User: How can a nanobody grip a site where greasy side chains lie among loops with exposed polar backbone? The target is UPF0235 protein C8N29_101217, from Pseudomonadota.

Target: MATEAIQQHGSDLVLNLHVQPNAARSEFVGLHGQALKVRLHAPPVDGKANDELCRFLAHIFAVNKKSVQLLSGETTRTKRVRVQNVVCLPPSIIKILQGVVS

Starting nanobody: EVQLVESGGRLVRTGGSLRLSCAASGFTSPIRGYGWFRQAPGKEREVVAAINAAGGDAHHADFVKGRFTISRDNAKNTVYLQMNSLKPEDTAVYYCAATLRDRSGDYRHYWGQGTQVTVSS

The predicted pose of the binder on its target:
Amino acid sequence: MATEAIQQHGSDLVLNLHVQPNAARSEFVGLHGQALKVRLHAPPVDGKANDELCRFLAHIFAVNKKSVQLLSGETTRTKRVRVQNVVCLPPSIIKILQGVVS
Amino acid sequence: EVQLVESGGRLVRTGGSLRLSCAASGFTSPIRGYGWFRQAPGKEREVVAAINAAGGDAHHADFVKGRFTISRDNAKNTVYLQMNSLKPEDTAVYYCAATLRDRSGDYRHYWGQGTQVTVSS
């Protein structure tokens, strides 16, 4: 399990992310060092990329967008994000965590 | 209306086993995933295990690894938590949760009322 990429704080998660904009679709693509690698369907303009990141994370973790807070990395590709009140882990995150097995 | 009903919580000795069940009903769209959570007095609610409805991929918190197993039966819309090698630290109210996407595309979370698990020394 990649514990440094995903940290649990009660029902909240803190994610360490490495972000790649200009993708055909937004998706988790695996690990990049101690971070989750994320492709974003957004131009590499900080406001647009950050908005798409928060929209994508809200979607994938099945929470409202207000539950997603960018903690650091507003102008960089390495970001920390808090996702509040996560009830269920989405299948794509479960597969990423399980994929560390081999 | 969506309802989740937990059962199976009780008092057990250290080292004992329990199986929790949570039956889900009242959906208008397919369940995307289930989770088991727990909350001990004075502590924040924390995730114990999660499982997707399709494919059955499961994740367990590190503090229960090797001891607890989440599973589901899609035909019965039921999620289970097999709890083995129970410790006093596992004492908590256990909640099941389910996630669905409603017709407007918003994700909705539904919670059961909880079932008490007490592990005595």
């Amino acid at each position: 399990m990649a514990t440094e990429a995903i940290q649990q704080h009660g029902s909240d998660l803190v994610l360490n992310l490495h972000v790649q904009p200009n993708a055909a679709r937004s998706e988790f693509v695996g690990l990049h060092g101690q971070a989750l690698k994320v492709r974003l369907h957004a131009p590499p303009v900080d406001g647009k990329a950050n908005d798409e990141l928060c929209r994508f994370l809200a979607h994938i973790f099945a929470v409202n967008k207000k539950s997603v807070q960018l903690l650091s990395g507003e102008t960089t590709r390495t970001k920390r994000v808090r996702v509040q009140n996560v009830v269920c882990l989405p299948p794509s995150i479960i597969k990423i965590l399980q994929g560390v097995v081999s | 209306e969506v309802q989740l009903v937990e059962s199976g919580g009780r008092l057990v000795r250290t080292g004992g086993s329990l199986r929790l069940s949570c039956a889900a009903s009242g959906f208008t769209s397919p369940i995307r995933g289930y989770g088991w959570f727990r909350q001990a007095p004075g502590k924040e609610r924390e995730v114990v295990a999660a499982i997707n409805a399709a494919g059955g991929d499961a994740h367990h918190a590190d503090f229960v690894k090797g001891r607890f197993t989440i599973s589901r039966d899609n035909a019965k819309n039921t999620v289970y938590l097999q709890m083995n090698s129970l410790k006093p630290e596992d004492t908590a109210v256990y909640y099941c949760a389910a996630t669905l996407r409603d017709r407007s595309g918003d994700y909705r979370h539904y919670w059961g009322q909880g079932t008490q698990v007490t592990v005595s020394s």

Reply: It has to cover the nonpolar surface while giving buried polar groups hydrogen-bond partners to replace water. All structures and binding effects here are computed, not measured. Numbering runs sequentially along each chain, and substitutions are always in the binder.

User: The first trial is Y34M in CDR1, where the tyrosine grazes target C88. What happens?

Reply: Predicted affinity is about the same, so the start remains the current lead. Methionine brushes target V87, while binder N52 loses target P91 and binder H109 loses target V87. Neither side chain at position 34 seems to contribute much.

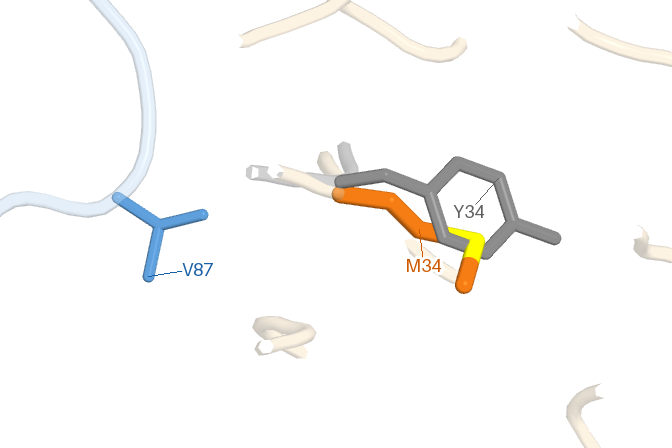
Y34M beside target V87, with the old side chain gray, the new one orange and the target blue. The close-ups each come from a single predicted structure, whose polar contacts are dashed; the text follows the consensus of the predictions, so the two can differ.

User: Binder H59, in CDR2, rests against target L89, I94 and L97. What about H59Y?

Reply: The model finds little difference in binding, and histidine stays. Tyrosine keeps those contacts and hydrogen-bonds to target Q8, suggesting that either ring can cover this patch.

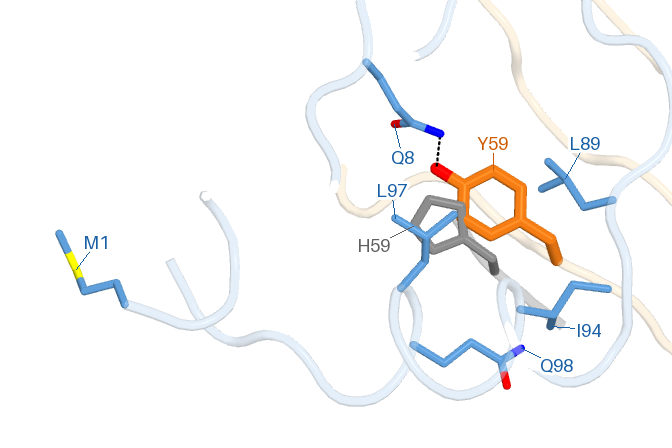
H59Y with target Q8, L89, I94 and L97.

User: And R101I in CDR3? The arginine only skims the target's own H59.

Reply: It is predicted to weaken binding. The variant cannot be placed reliably, and so faint an original contact does not explain the loss.

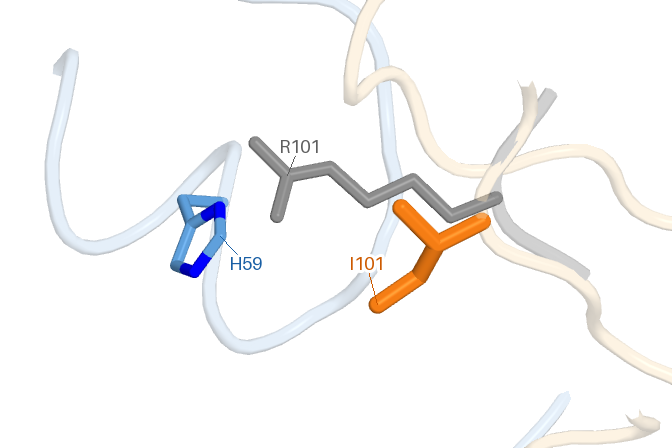
R101I overlaid on the earlier pose, near target H59.

User: T99, also in CDR3, lightly touches target A62 and V87. How does T99A fare?

Reply: It is predicted to bind more tightly and becomes the current lead. Alanine keeps the same light touches, but other contacts shift. Binder F37, V47 and A50 gain target N85, a hydrogen bond to Q8, and V87, respectively, while binder N52, A97 and Y107 each give up an interaction. A smaller side chain may let the surfaces settle differently.

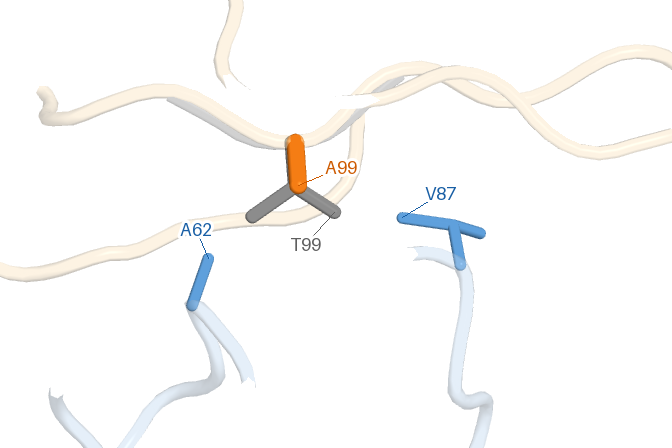
T99A beside target A62 and V87.

User: In that lead, CDR3's H109 lies against target V63, N85 and V87 and bonds to the N85 backbone. What does H109Q do?

Reply: Predicted affinity is higher, and the substitution is carried forward. Glutamine hydrogen-bonds to the backbone of target A62. Binder R32 gains a bond to the target H59 backbone, and binder Y107 pairs backbones with target N64, though the recent F37 and V47 gains disappear. The flexible amide may suit this loop's backbone better than a ring does.

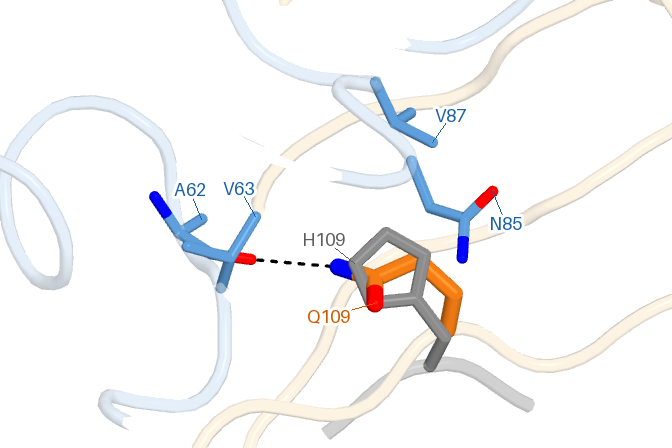
H109Q among target A62, V63, N85 and V87.

User: What of D106P, where the CDR3 aspartate just reaches target N64?

Reply: That variant is less likely to bind, by the model. It sits in a different orientation, with proline grazing target V101. Proline's restricted backbone may reshape CDR3.

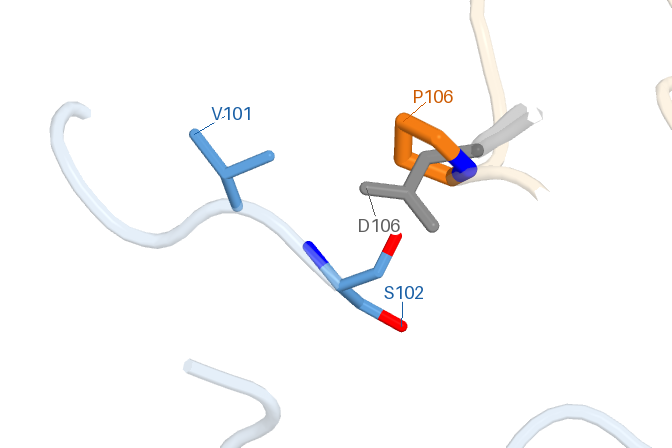
D106P in the new pose, near target V101 and S102.

User: Binder H59 now bonds to target Q8 while covering target L89, I94 and L97. How about H59Q?

Reply: Predicted affinity is far lower, and no dependable arrangement emerges. Since tyrosine is tolerated, this hydrophobic patch probably favors a flat ring over a flexible polar amide.

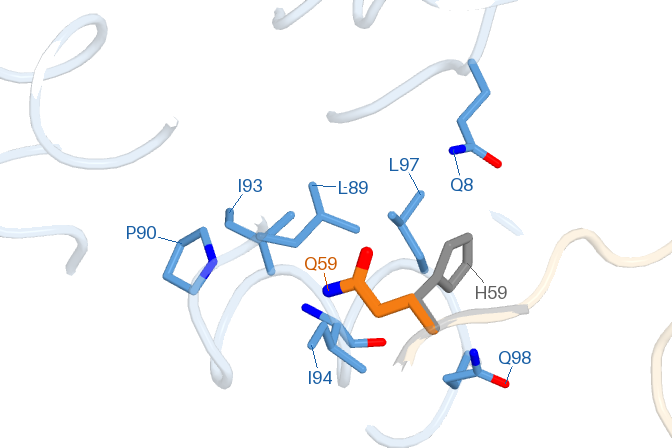
H59Q overlaid on the earlier pose, with target Q8, L89, I94 and L97.

User: Binder R101 still only skims target H59. What follows from R101T?

Reply: It is predicted to weaken binding sharply. Threonine makes no lasting contact, the bonds from binder R32 and Y107 vanish, and binder H59 leaves target L97. With isoleucine also unfavorable, arginine's length or charge may support the interface indirectly.

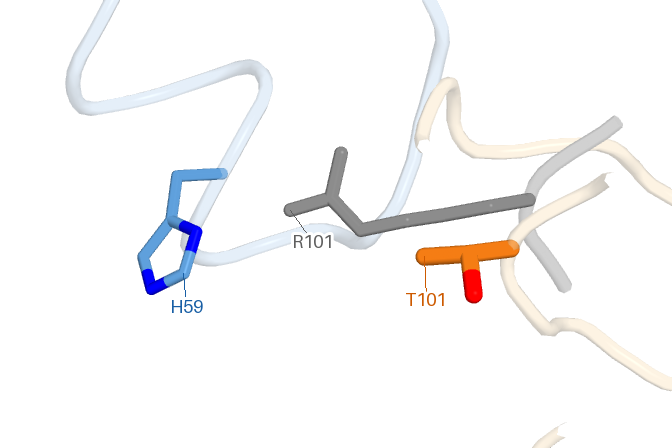
R101T near target H59.

User: Binder A99 sits against target V87 in the current lead. And A99L?

Reply: The variant is predicted to bind much more weakly. Leucine meets target C88 instead, binder R32 loses target H59 and A62, and binder Y107 loses its backbone bond. Alanine outranks both threonine and leucine, which suggests limited room.

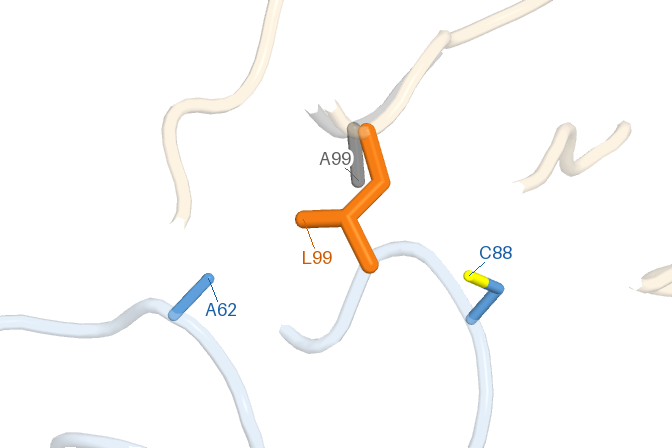
A99L with target A62 and C88.

User: G35 in CDR1 has a glancing contact with target V87. What does G35I give?

Reply: Lower predicted affinity. Isoleucine presses against target V87 and further nonpolar contacts appear, but binder V47 and N52 lose hydrogen bonds to the backbone of target G10 and L89. The added bulk may push those partners apart.

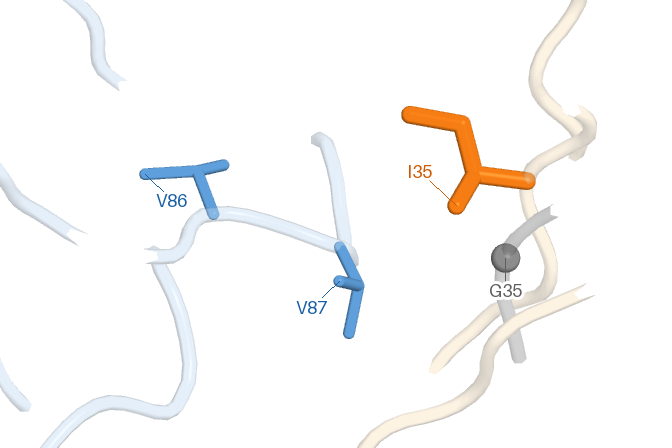
G35I beside target V86 and V87.

User: Y107 in CDR3 covers target A62 and V63 and pairs backbones with target N64. What about Y107T?

Reply: By the model, it is far less likely to bind. Threonine still touches target A62 and V63, but the backbone bond is gone. The large ring may help hold this stretch of CDR3 in place.

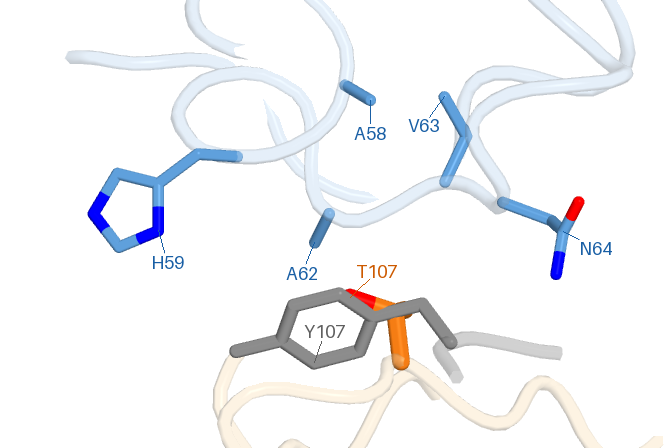
Y107T with target A62, V63 and N64.

User: R32 in CDR1 bonds to the target H59 backbone and leans on target A62. How does R32L compare?

Reply: Predicted affinity is much lower. Leucine only brushes target A62 and C88, and binder Y107 loses its backbone bond. Arginine probably supplies a long-reaching hydrogen-bond donor near the end of the target helix, which leucine's side chain cannot.

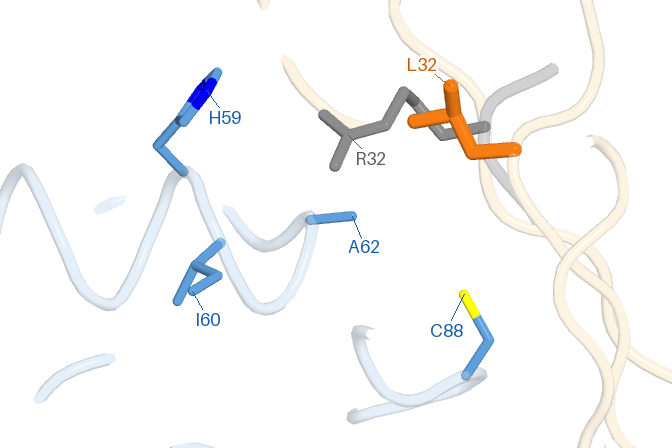
R32L with target H59, I60, A62 and C88.

User: N52 in CDR2 hydrogen-bonds to the backbone of target L89. What happens with N52E?

Reply: Predicted binding is essentially unchanged, so asparagine stays. Glutamate lies against target L89 without that bond. Binder G35 gains a backbone pairing with target V87 while binder V47 and Y107 lose theirs, so gains and losses may cancel.

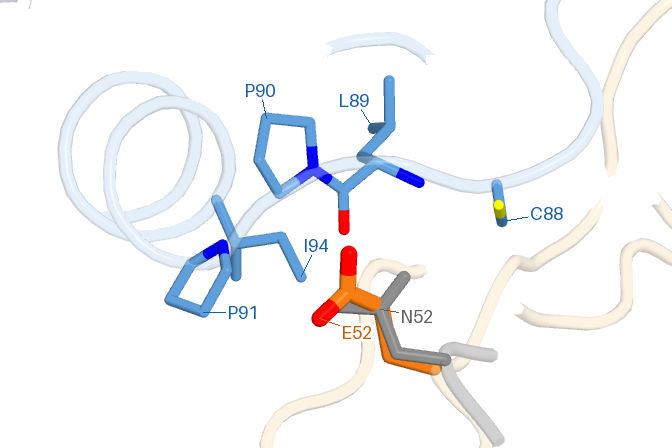
N52E near target C88, L89 and P91.

User: And Y107V, replacing the tyrosine that meets target A62, V63 and the N64 backbone?

Reply: It is predicted to weaken binding greatly. Valine retains only target A62, and binder R32 loses its hold. Nonpolar valine and polar threonine both fare poorly, so their short, branched shape is the likelier problem.

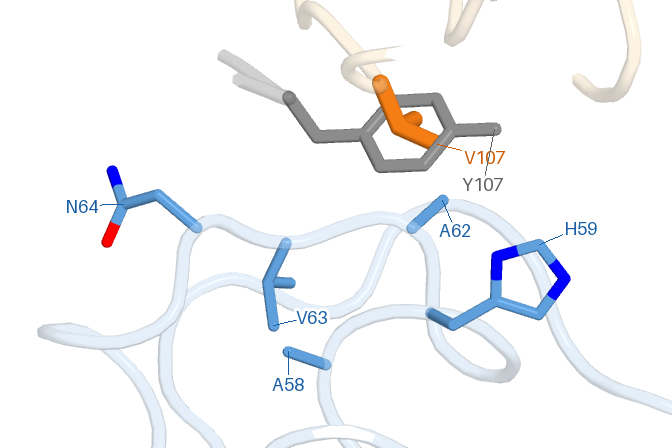
Y107V with target A62, V63 and N64.

User: A50 in CDR2 scarcely reaches target V87. What does A50Y do?

Reply: It is predicted to strengthen binding, and this variant becomes the current lead. Tyrosine lies along target V86, V87, C88 and L89 and hydrogen-bonds to target Q8. Binder G35 pairs backbones with target V87, although contacts with target G10 are lost. The ring appears to fill unused space while offering a polar tip.

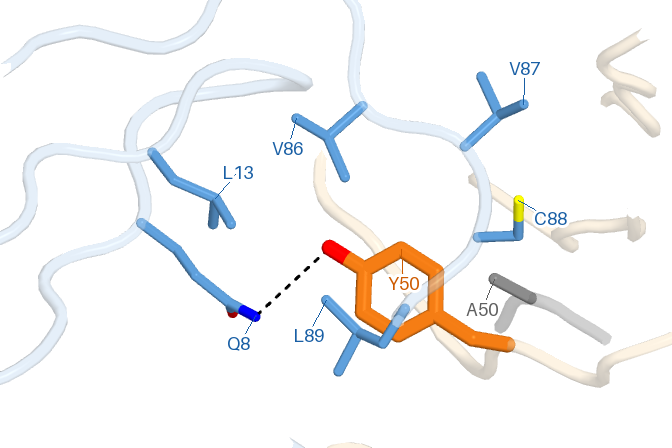
A50Y with target Q8 and V86 through L89.

User: Binder Q109 now bonds to the target A62 backbone and touches target N85 and V87. What about Q109D?

Reply: This variant is predicted to bind far more weakly, and its placement is uncertain. Aspartate is shorter and negatively charged, and unlike glutamine or histidine its side chain cannot donate a hydrogen bond to a backbone carbonyl, which may explain the drop.

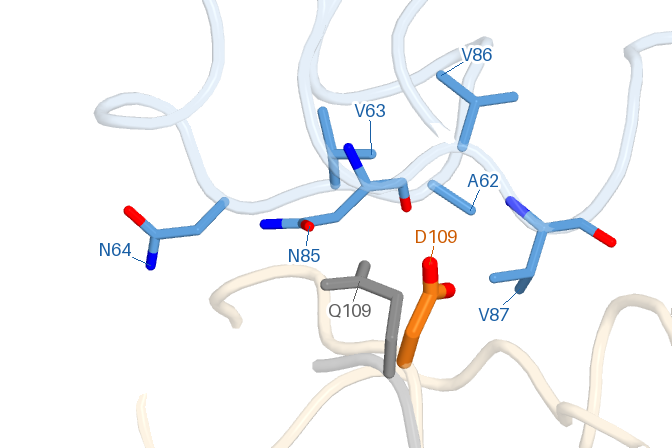
Q109D overlaid on the earlier pose, with target A62, N85 and V87.

User: Which design ranks highest overall?

Reply: The one carrying T99A, H109Q and A50Y. Its predicted affinity is far higher than the start's, and its interface is modelled with confidence.

Its sequence: EVQLVESGGRLVRTGGSLRLSCAASGFTSPIRGYGWFRQAPGKEREVVAYINAAGGDAHHADFVKGRFTISRDNAKNTVYLQMNSLKPEDTAVYYCAAALRDRSGDYRQYWGQGTQVTVSS

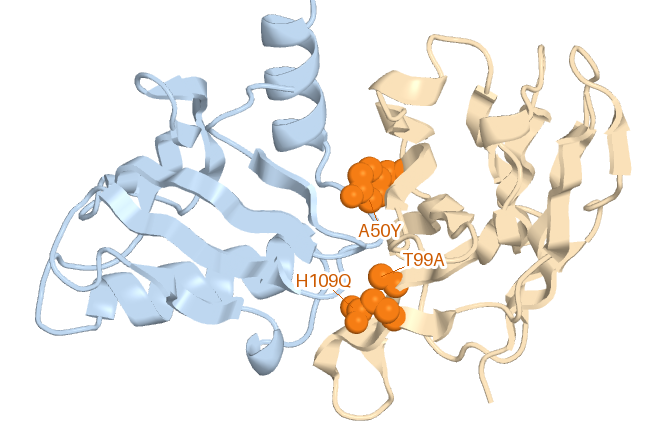
The whole complex, target pale blue and binder pale orange, with the side chains from A50Y, T99A and H109Q as orange spheres.

User: So what does this target want from a binder?

Reply: The predictions favor aromatic rings over its nonpolar patches: binder Y50 along target V86 through L89, histidine or tyrosine at binder 59 against target L89 and L97, and binder Y107 over target A62 and V63. Binder F37, A97 and W111 also surround target V87, though no trial tests them.

They also favor donors for the exposed backbone, with binder R32 reaching target I60 in the best design and binder Q109 reaching target A62. Arginine is preferred at binder 101, where it ends up bonded to target H59. Binder positions 34 and 52 tolerate the substitutions tried.

The changes to avoid in the binder are bulk at 35 or 99, proline at 106, aspartate at 109, loss of the rings at 59 and 107, and shorter, uncharged replacements for the arginines at 32 and 101.